The target was a bacterial ureidoglycolate hydrolase.

Target sequence: MADSKYGKYIISNPMVADPDSSQGEGIKGVTFPNEIFMNASLVKGCPMLVDIGWHFTIPDPDPVELTHFHDFDTVLCFVGSDPKNPSNLGAELEMQLGDEKHMLTRTCAIFIPKGLDHCPLIHRSVDRPYLQIGFAIYDKDQTQ

Starting nanobody, numbered sequentially along its chain: EVQLVESGGGLVQAGGSLRLSCVASGITVSRSFMAWYRQPPGNERDWVATIRYRGLAYADSVKGRFTVSRDNAKNTLYLQMNSLEPEDTATYYCWDIWRFIWGQGTLVTVSS

Folding the sequences together gives this model.
């Protein structure tokens, strides 16, 4: 899309690994590194990071994410793909938050405050594709 | 405090090779969602490559020529650049994607 006043606000080109590429190895069963990624570096004025990825099957390897924390707040969303049962995630995920393990089986969102250890996210089953969306919420000083 | 320090840039002839380094402190590179970006003179930063655990992704413009790797003992991310072209001239940055932190950059100049 050339020559659009507002097209610069739209990201539709995923940064996915080419599975036939000789340069490296993707992670089977998910879009990698993302289906869509947006932040201020890609879209000037964007005040946050958005990271969107599909999970089609149990990832190989699983878990993709090991235990870690951030110095910023995040929200993670897990969205099921069954139009007749949108509350059903279609997967059984074990998410670690601090020293607690939580089983996720429903469409949900998780607030992860800065400094909180989280993950691994372990896929016990994936019966239907689900969408994982990550948001990073920056302090003003972190956007520059 | 998290810091990323890029090095290894310089002047190289077209067709040549360079290896860039990104030494990290305050984070563990092997557990981080890391990327290389570059900023050509007078242009915006462009994504080059991503590494996250064993997963790798490359921009189409560098596939087959650039390789990302890391040395966990040195907490260092590398970018091996082969078959360099004048269009690869840029300041190269390593970037912790989720922490939104990048280093000061290292300049690569590829002459014809």
């Amino acid at each position: 899309m050339a020559d659009s006043k507002y097209g610069k606000y739209i990201i539709s080109n995923p940064m996915v690994a080419d599975p036939d590429s000789s340069q490296g190895e993707g992670i089977k069963g998910v879009t990698f590194p993302n289906e869509i990624f947006m932040n201020a570096s890609l879209v000037k004025g964007c005040p946050m990071l958005v990271d969107i990825g599909w999970h089609f099957t149990i990832p190989d390897p699983d878990p993709v994410e090991l235990t870690h924390f951030h110095d910023f707040d995040t929200v993670l969303c897990f969205v099921g793909s069954d139009p007749k049962n949108p509350s059903n995630l279609g997967a059984e995920l074990e998410m670690q938050l601090g020293d607690e393990k939580h089983m996720l089986t429903r469409t949900c969102a998780i607030f992860i405050p800065k400094g909180l250890d989280h993950c691994p996210l372990i896929h016990r089953s994936v019966d239907r594709p689900y969408l994982q969306i990550g948001f990073a919420i920056y302090d003003k000083d972190q956007t520059q | 405090e998290v810091q990323l320090v890029e090095s290894g840039g310089g002047l190289v002839q077209a067709g040549g090779s360079l290896r860039l380094s990104c030494v990290a402190s305050g984070i563990t590179v092997s557990r981080s969602f890391m990327a290389w970006y570059r900023q050509p003179p007078g242009n915006e930063r462009d994504w080059v490559a991503t590494i996250r655990y064993r997963g790798l992704a490359y921009a189409d413009s560098v596939k087959g020529r650039f390789t990302v790797s890391r040395d966990n003992a040195k907490n260092t991310l590398y970018l091996q650049m082969n078959s360099l072209e004048p269009e690869d001239t840029a300041t190269y940055y390593c970037w912790d994607i989720w922490r939104f932190i990048w280093g000061q950059g290292t300049l690569v100049t590829v002459s014809s």

All structures and binding outcomes were predicted from models of the complex, and none was measured.

In the first step, swapping in R52K+R54T+L56I left the nanobody about as good a predicted binder as before. Binder K52 still lay against target F32 but lacked the arginine's salt bridge to target E65, while binder positions 54 and 56 only grazed the surface. The bridge therefore seemed dispensable in this setting. The starting design remained the baseline.

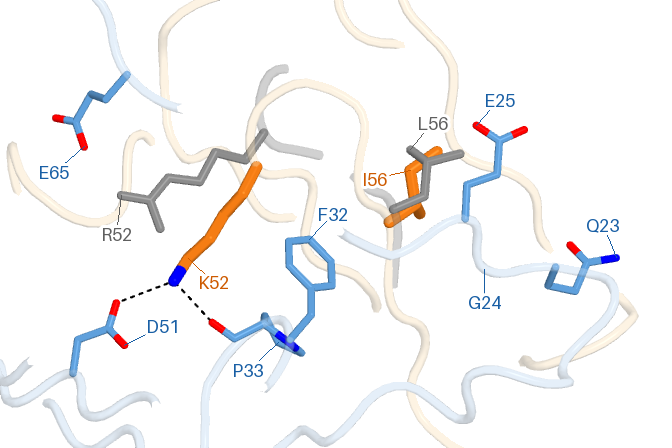
R52K+L56I near target E25, F32 and E65, with old side chains gray, new ones orange and target residues blue. Throughout, dashed lines are the polar contacts of just the one model drawn; the text goes by what most predictions agree on, which may be fewer bonds.

R31F+Y53W+F100M was expected to raise affinity. Binder R31 had lacked a steady partner, whereas F31 met the nonpolar target L66. The larger W53 kept the contact with target V64, reached F32 and hydrogen-bonded to E65. Binder M100 stayed on target Y138 but exchanged Q142 and T143 for N39 and A40. Added nonpolar burial may have helped, although the pose shifted and no edit was isolated. This became the baseline.

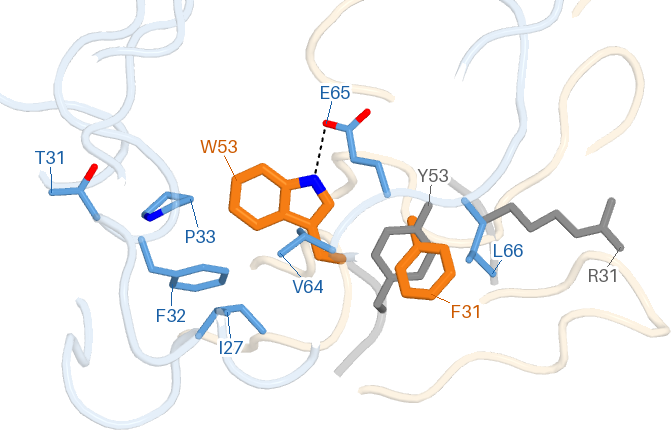
Y53W+R31F near target F32, V64, E65 and L66.

Carrying W53M+L56I+W98F, the binder formed a stronger modelled interaction than the baseline. The flexible M53 lay along target E65, L66 and H68, and binder F31 moved onto target H68 and F69. The backbone of I56 bonded to target G26 as well as E25. Binder F98 gave up tryptophan's hydrogen bond to target D51 but remained among F37, L49, H70 and F72, a largely nonpolar pocket suited to a phenyl ring. All three edits were carried forward.

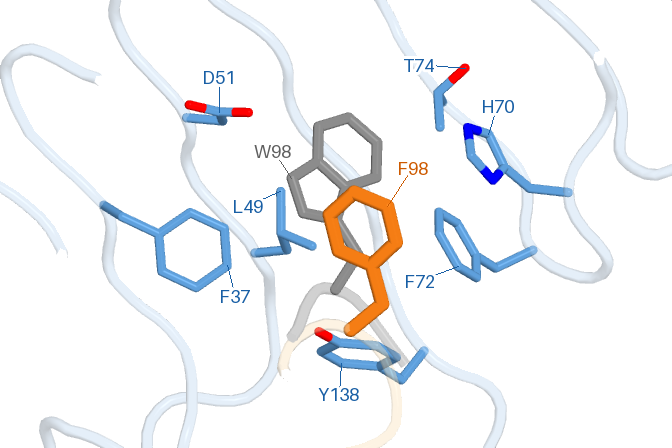
W98F among target F37, L49, D51, H70 and F72.

Swapping in F31L+R54T+F98R made the nanobody a far weaker predicted binder. No reliable pose emerged, so only the old contacts offered clues. The edits removed the ring beside target H68 and F69, the arginine bonded to the target P63 backbone, and the ring in the pocket, where a charge would probably have been costly to bury.

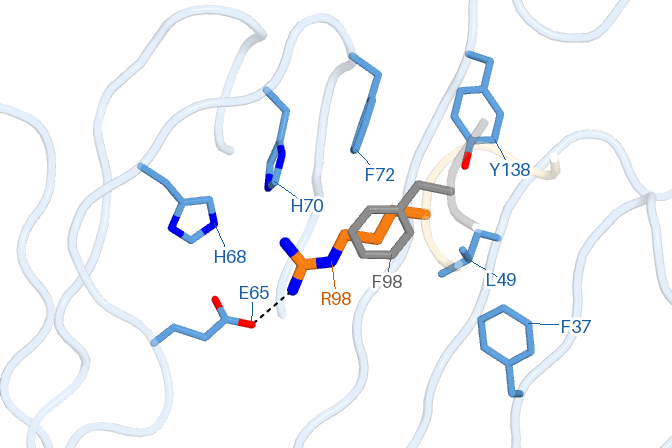
F98R with target F37, L49, H70 and F72.

R54E+M100R was expected to lower affinity sharply, and the binder could not be placed with confidence. Binder R54 had rested on target P61, V64 and L66, in a loop whose acidic D62 and E65 might repel a glutamate. M100R brought a charge to an uncharged patch around target A40 and Y138. Either could have been responsible, and neither was kept.

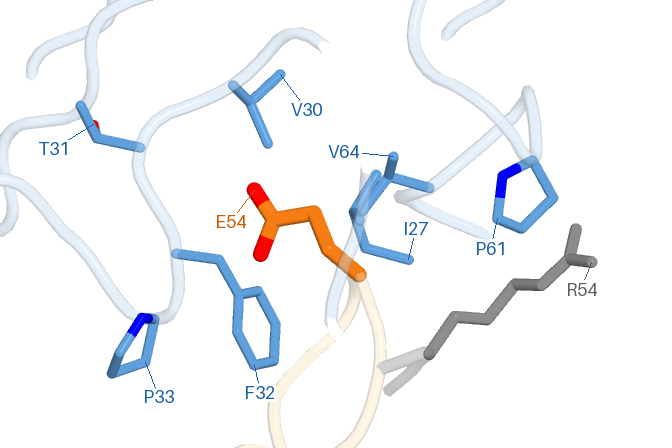
R54E laid onto the earlier design's pose, near target F32, P61 and V64.

With F33K+G55A, the modelled interaction was stronger than that of the baseline. Binder F33 had touched target M15, P33 and F37. In a shifted pose, K33 hydrogen-bonded to the target P33 backbone and formed a salt bridge with D51, plausibly satisfying the carboxylate once served by binder W98. The new methyl group of A55 settled against target I27 and F32, which glycine had only skimmed. The pair entered the baseline.

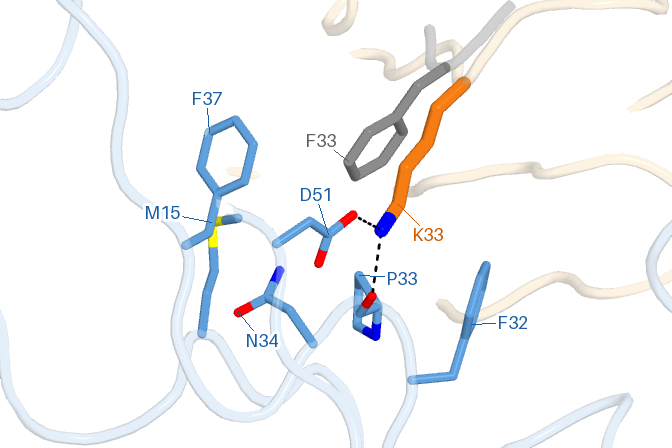
F33K near target M15, P33, F37 and D51.

Introducing F31Q+I56V+R99K left a weaker predicted binder. Binder Q31 kept target H68 but lost F69, and K99 kept the salt bridge to target D71 but lost F72. Binder position 56 stayed peripheral. Since the charge pair survived, reduced packing against the two aromatic rings seemed the likelier cost. The baseline stood.

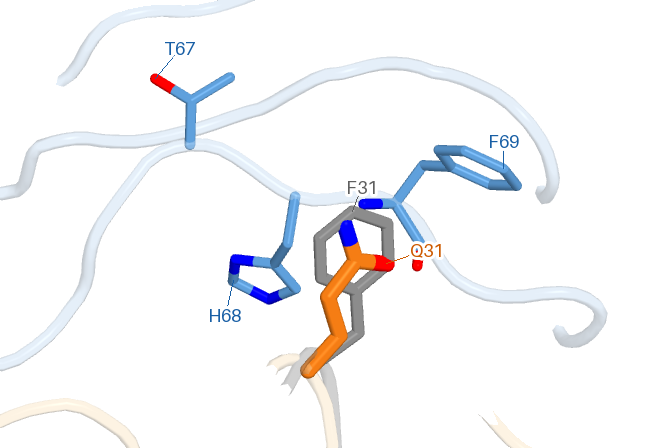
F31Q beside target T67, H68 and F69.

F31H+K33R+W95K was expected to reduce affinity. Binder H31 retained both of phenylalanine's partners and added a hydrogen bond to the target F69 backbone, while R33 still paired with target D51. However, K95 scarcely reached target S41, where tryptophan had rested, and the pose shifted, taking binder W47 off target M15 and P33 and binder T50 off target F32. The polar contacts apparently did not repay the lost packing, and the edits were dropped.

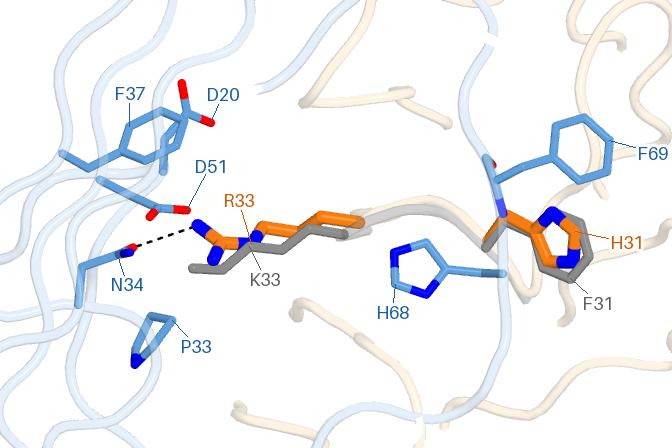
K33R+F31H near target N34, D51, H68 and F69.

Carrying R54Y+Y58R+F98N, the binder had a far weaker predicted interaction than the baseline and no dependable pose. Binder Y58 had been marginal, but R54 had bonded to the target P63 backbone and F98 had lain against target H70 and F72. A small, polar asparagine was probably a poor substitute for that ring, though its share of the loss was unknown.

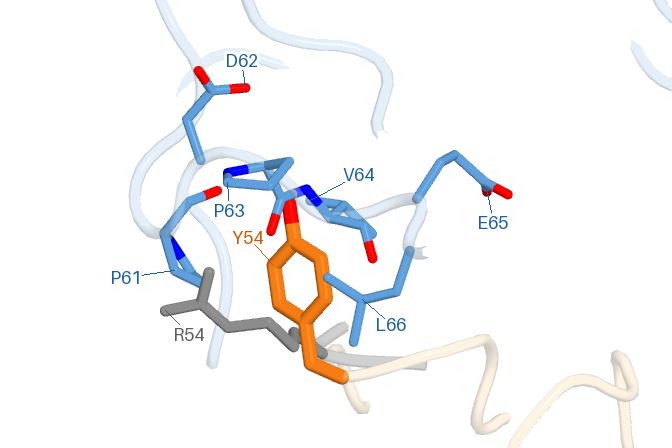
R54Y laid onto the earlier design's pose, along target P61 to L66.

Swapping in F31L+A55E+I56Y gave a much weaker predicted binder, again without a trustworthy pose. Besides removing the ring at binder position 31, the step put an acid where A55 had met the nonpolar target I27 and F32, and a bulky tyrosine next to it. Crowding or an unfavorably buried charge was possible, but neither could be confirmed.

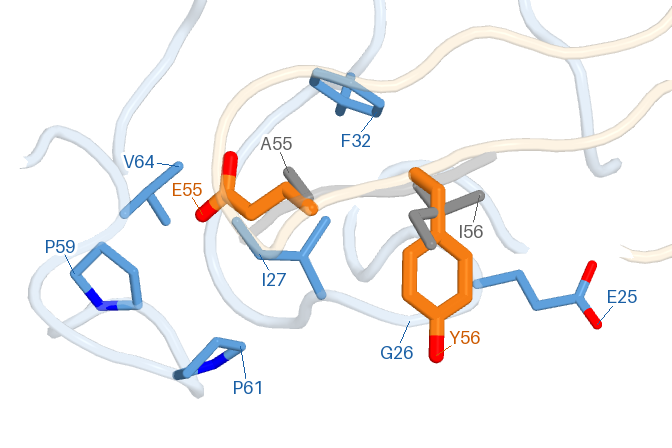
A55E+I56Y laid onto the earlier design's pose, near target E25, I27 and F32.

V29I+F31S was expected to lower affinity. Binder position 29 had no lasting target contact before or after, whereas S31 held target H68 and lost F69, as glutamine had. This pointed to the missing ring, although an indirect effect of I29 remained possible, since contacts around target M15 also rearranged. The baseline was retained.

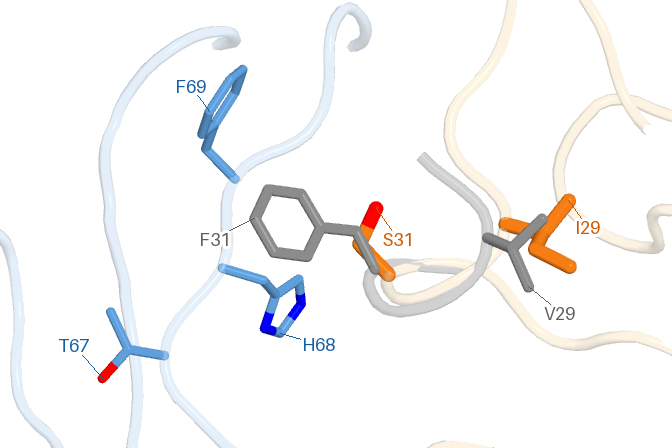
F31S+V29I with target T67, H68 and F69.

With F31R+R52Y+A55G, the modelled interaction fell far below that of the baseline. Binder R31 only brushed target H68 and F69, and G55 largely let go of target I27 and F32. Binder Y52 lay on target F32 and P33 but lacked arginine's salt bridge to E65 and hydrogen bond to H68. Three sites had loosened together, which may have explained the size of the loss.

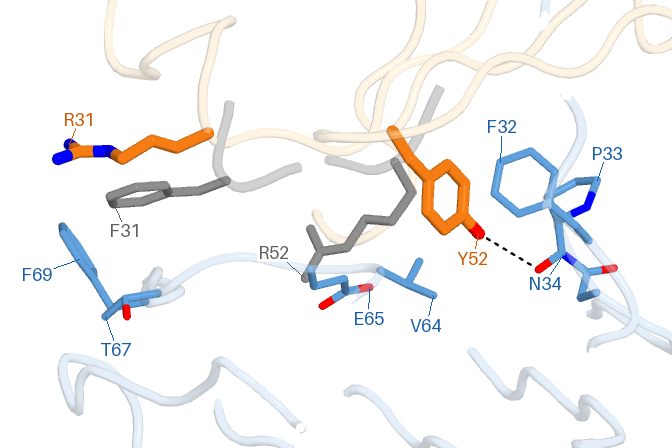
R52Y+F31R near target F32, P33, E65 and F69.

Introducing F31S+R52Y left the nanobody a weaker predicted binder than the baseline. Binder S31 again missed target F69, while Y52 offered target E65 a neutral hydrogen bond in place of the salt bridge. The decline was smaller than in the preceding step, suggesting that R52Y alone had not accounted for that larger loss. Neither variant was carried forward.

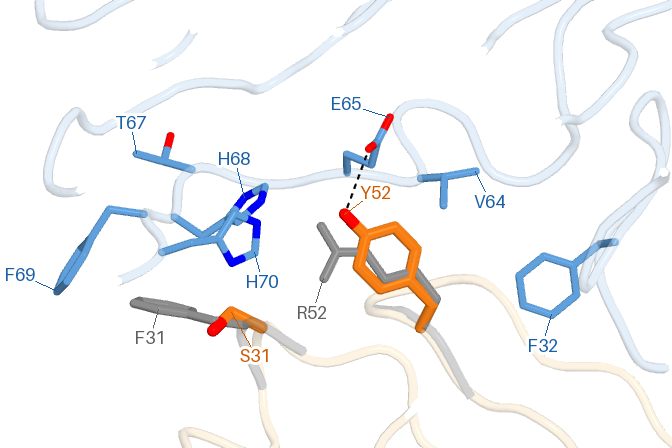
R52Y+F31S near target F32, E65, H68 and F69.

R54K+A57V+F98Y was expected to reduce affinity, despite its conservative chemistry. Binder V57 and Y98 preserved their predecessors' contacts, but K54 kept only target L66, losing P61 and the hydrogen bond to P63. Binder W47 also slid from target M15 and P33 to V16. These losses offered a possible explanation, though the extra bulk at binder positions 57 and 98 might have contributed. The baseline held.

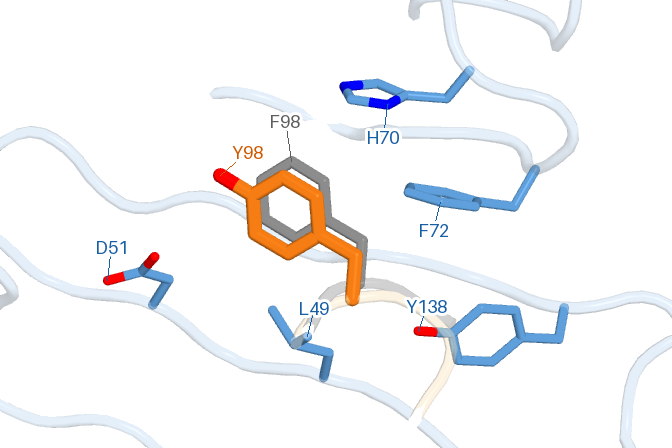
F98Y among target L49, D51, H70, F72 and Y138.

Carrying K33E+T50I+F98V, the binder formed a far weaker modelled interaction, in a different pose. Binder E33 touched target L49 and had no bridge to D51, consistent with repulsion between two acids. Binder position 50 moved from target F32 and P33 to F37, S41 and L42, and the short V98 lost target H70 and the backbone hydrogen bond to Y138. So broad a rearrangement could not be assigned to one edit.

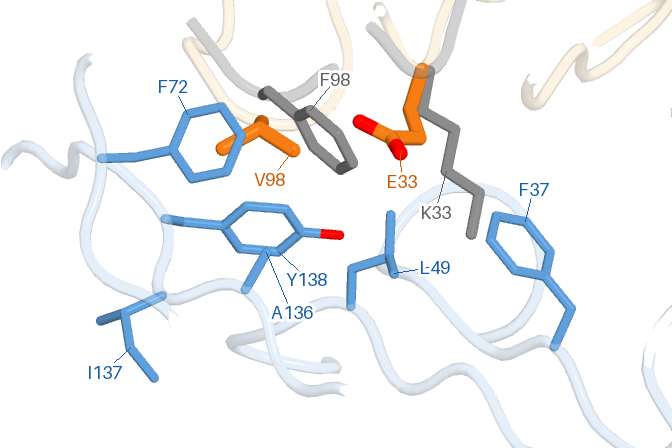
F98V+K33E near target F37, L49, F72 and Y138, with the old binder laid onto the new pose.

F31R+K33I+R52Y was expected to lower affinity greatly, and no convincing pose was found. The step removed the binder's salt-bridge partners for both target D51 and E65, together with the ring beside target F69. The new arginine at binder position 31 apparently could not stand in for charges lost elsewhere.

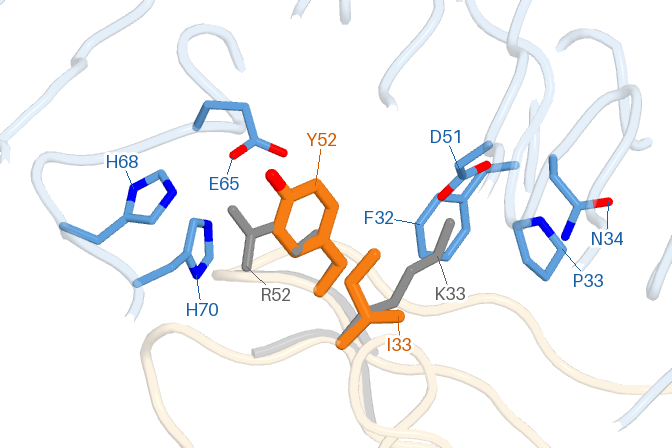
R52Y+K33I laid onto the earlier design's pose, near target P33, D51 and E65.

Swapping in K33F+R52K+A55G produced a far weaker predicted binder. Binder F33 rested on target F37, and K52 took over the bonds to target D51 and P33 while abandoning E65 and H68. Binder G55 lost alanine's grip on target I27 and F32. One lysine seemingly could not serve both acids, although the lost packing may also have mattered. The baseline was unchanged.

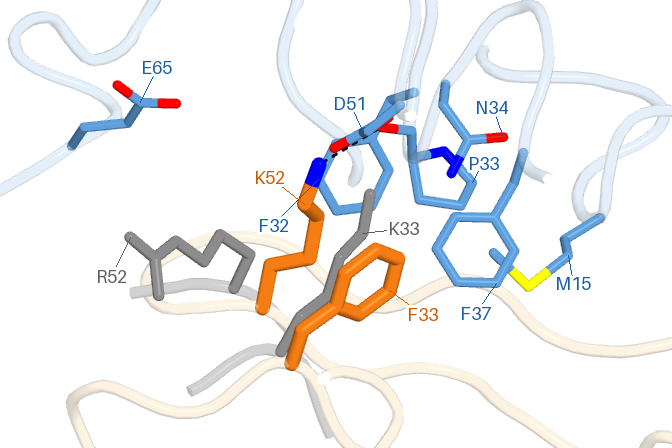
R52K+K33F near target P33, F37, D51 and E65.

The best design came from the sixth step and differed from the start by R31F+F33K+Y53M+G55A+L56I+W98F+F100M. It was predicted to bind far better than the starting nanobody, with moderate confidence in its modelled interface.

Final sequence: EVQLVESGGGLVQAGGSLRLSCVASGITVSFSKMAWYRQPPGNERDWVATIRMRAIAYADSVKGRFTVSRDNAKNTLYLQMNSLEPEDTATYYCWDIFRMIWGQGTLVTVSS

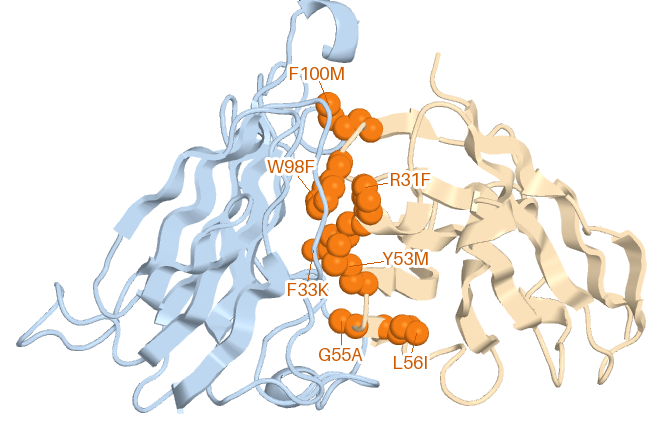
The whole final complex, with the target pale blue, the binder pale orange and side chains that differ from the start as orange spheres.

Because edits always came in groups, the preferences at single positions remained inferences. The predictions favored phenylalanine at binder position 31, against target H68 and F69, and at binder position 98, against target H70 and F72. They also favored a separate positive partner for each of two target acids: binder K33 for D51 and binder R52 for E65. Arginine appeared to suit binder position 54, by target P61 and P63, and binder position 99, where it reached both target D71 and F72, although the starting design had tolerated the loss of R52 and R54. Nonpolar side chains completed the interface, with binder A55 on target I27 and F32, binder M53 on target L66 and H68, binder M100 on target A40 and Y138, and binder W47, T50 and W95 left in place.

The predictions disfavored combinations that put acids at binder positions 33, 54 or 55, put positive charges at 31, 95, 98 or 100, or replaced either phenylalanine with a smaller or more polar residue. Overall, they favored positive charges positioned to meet particular target acids, with the surrounding nonpolar packing kept intact.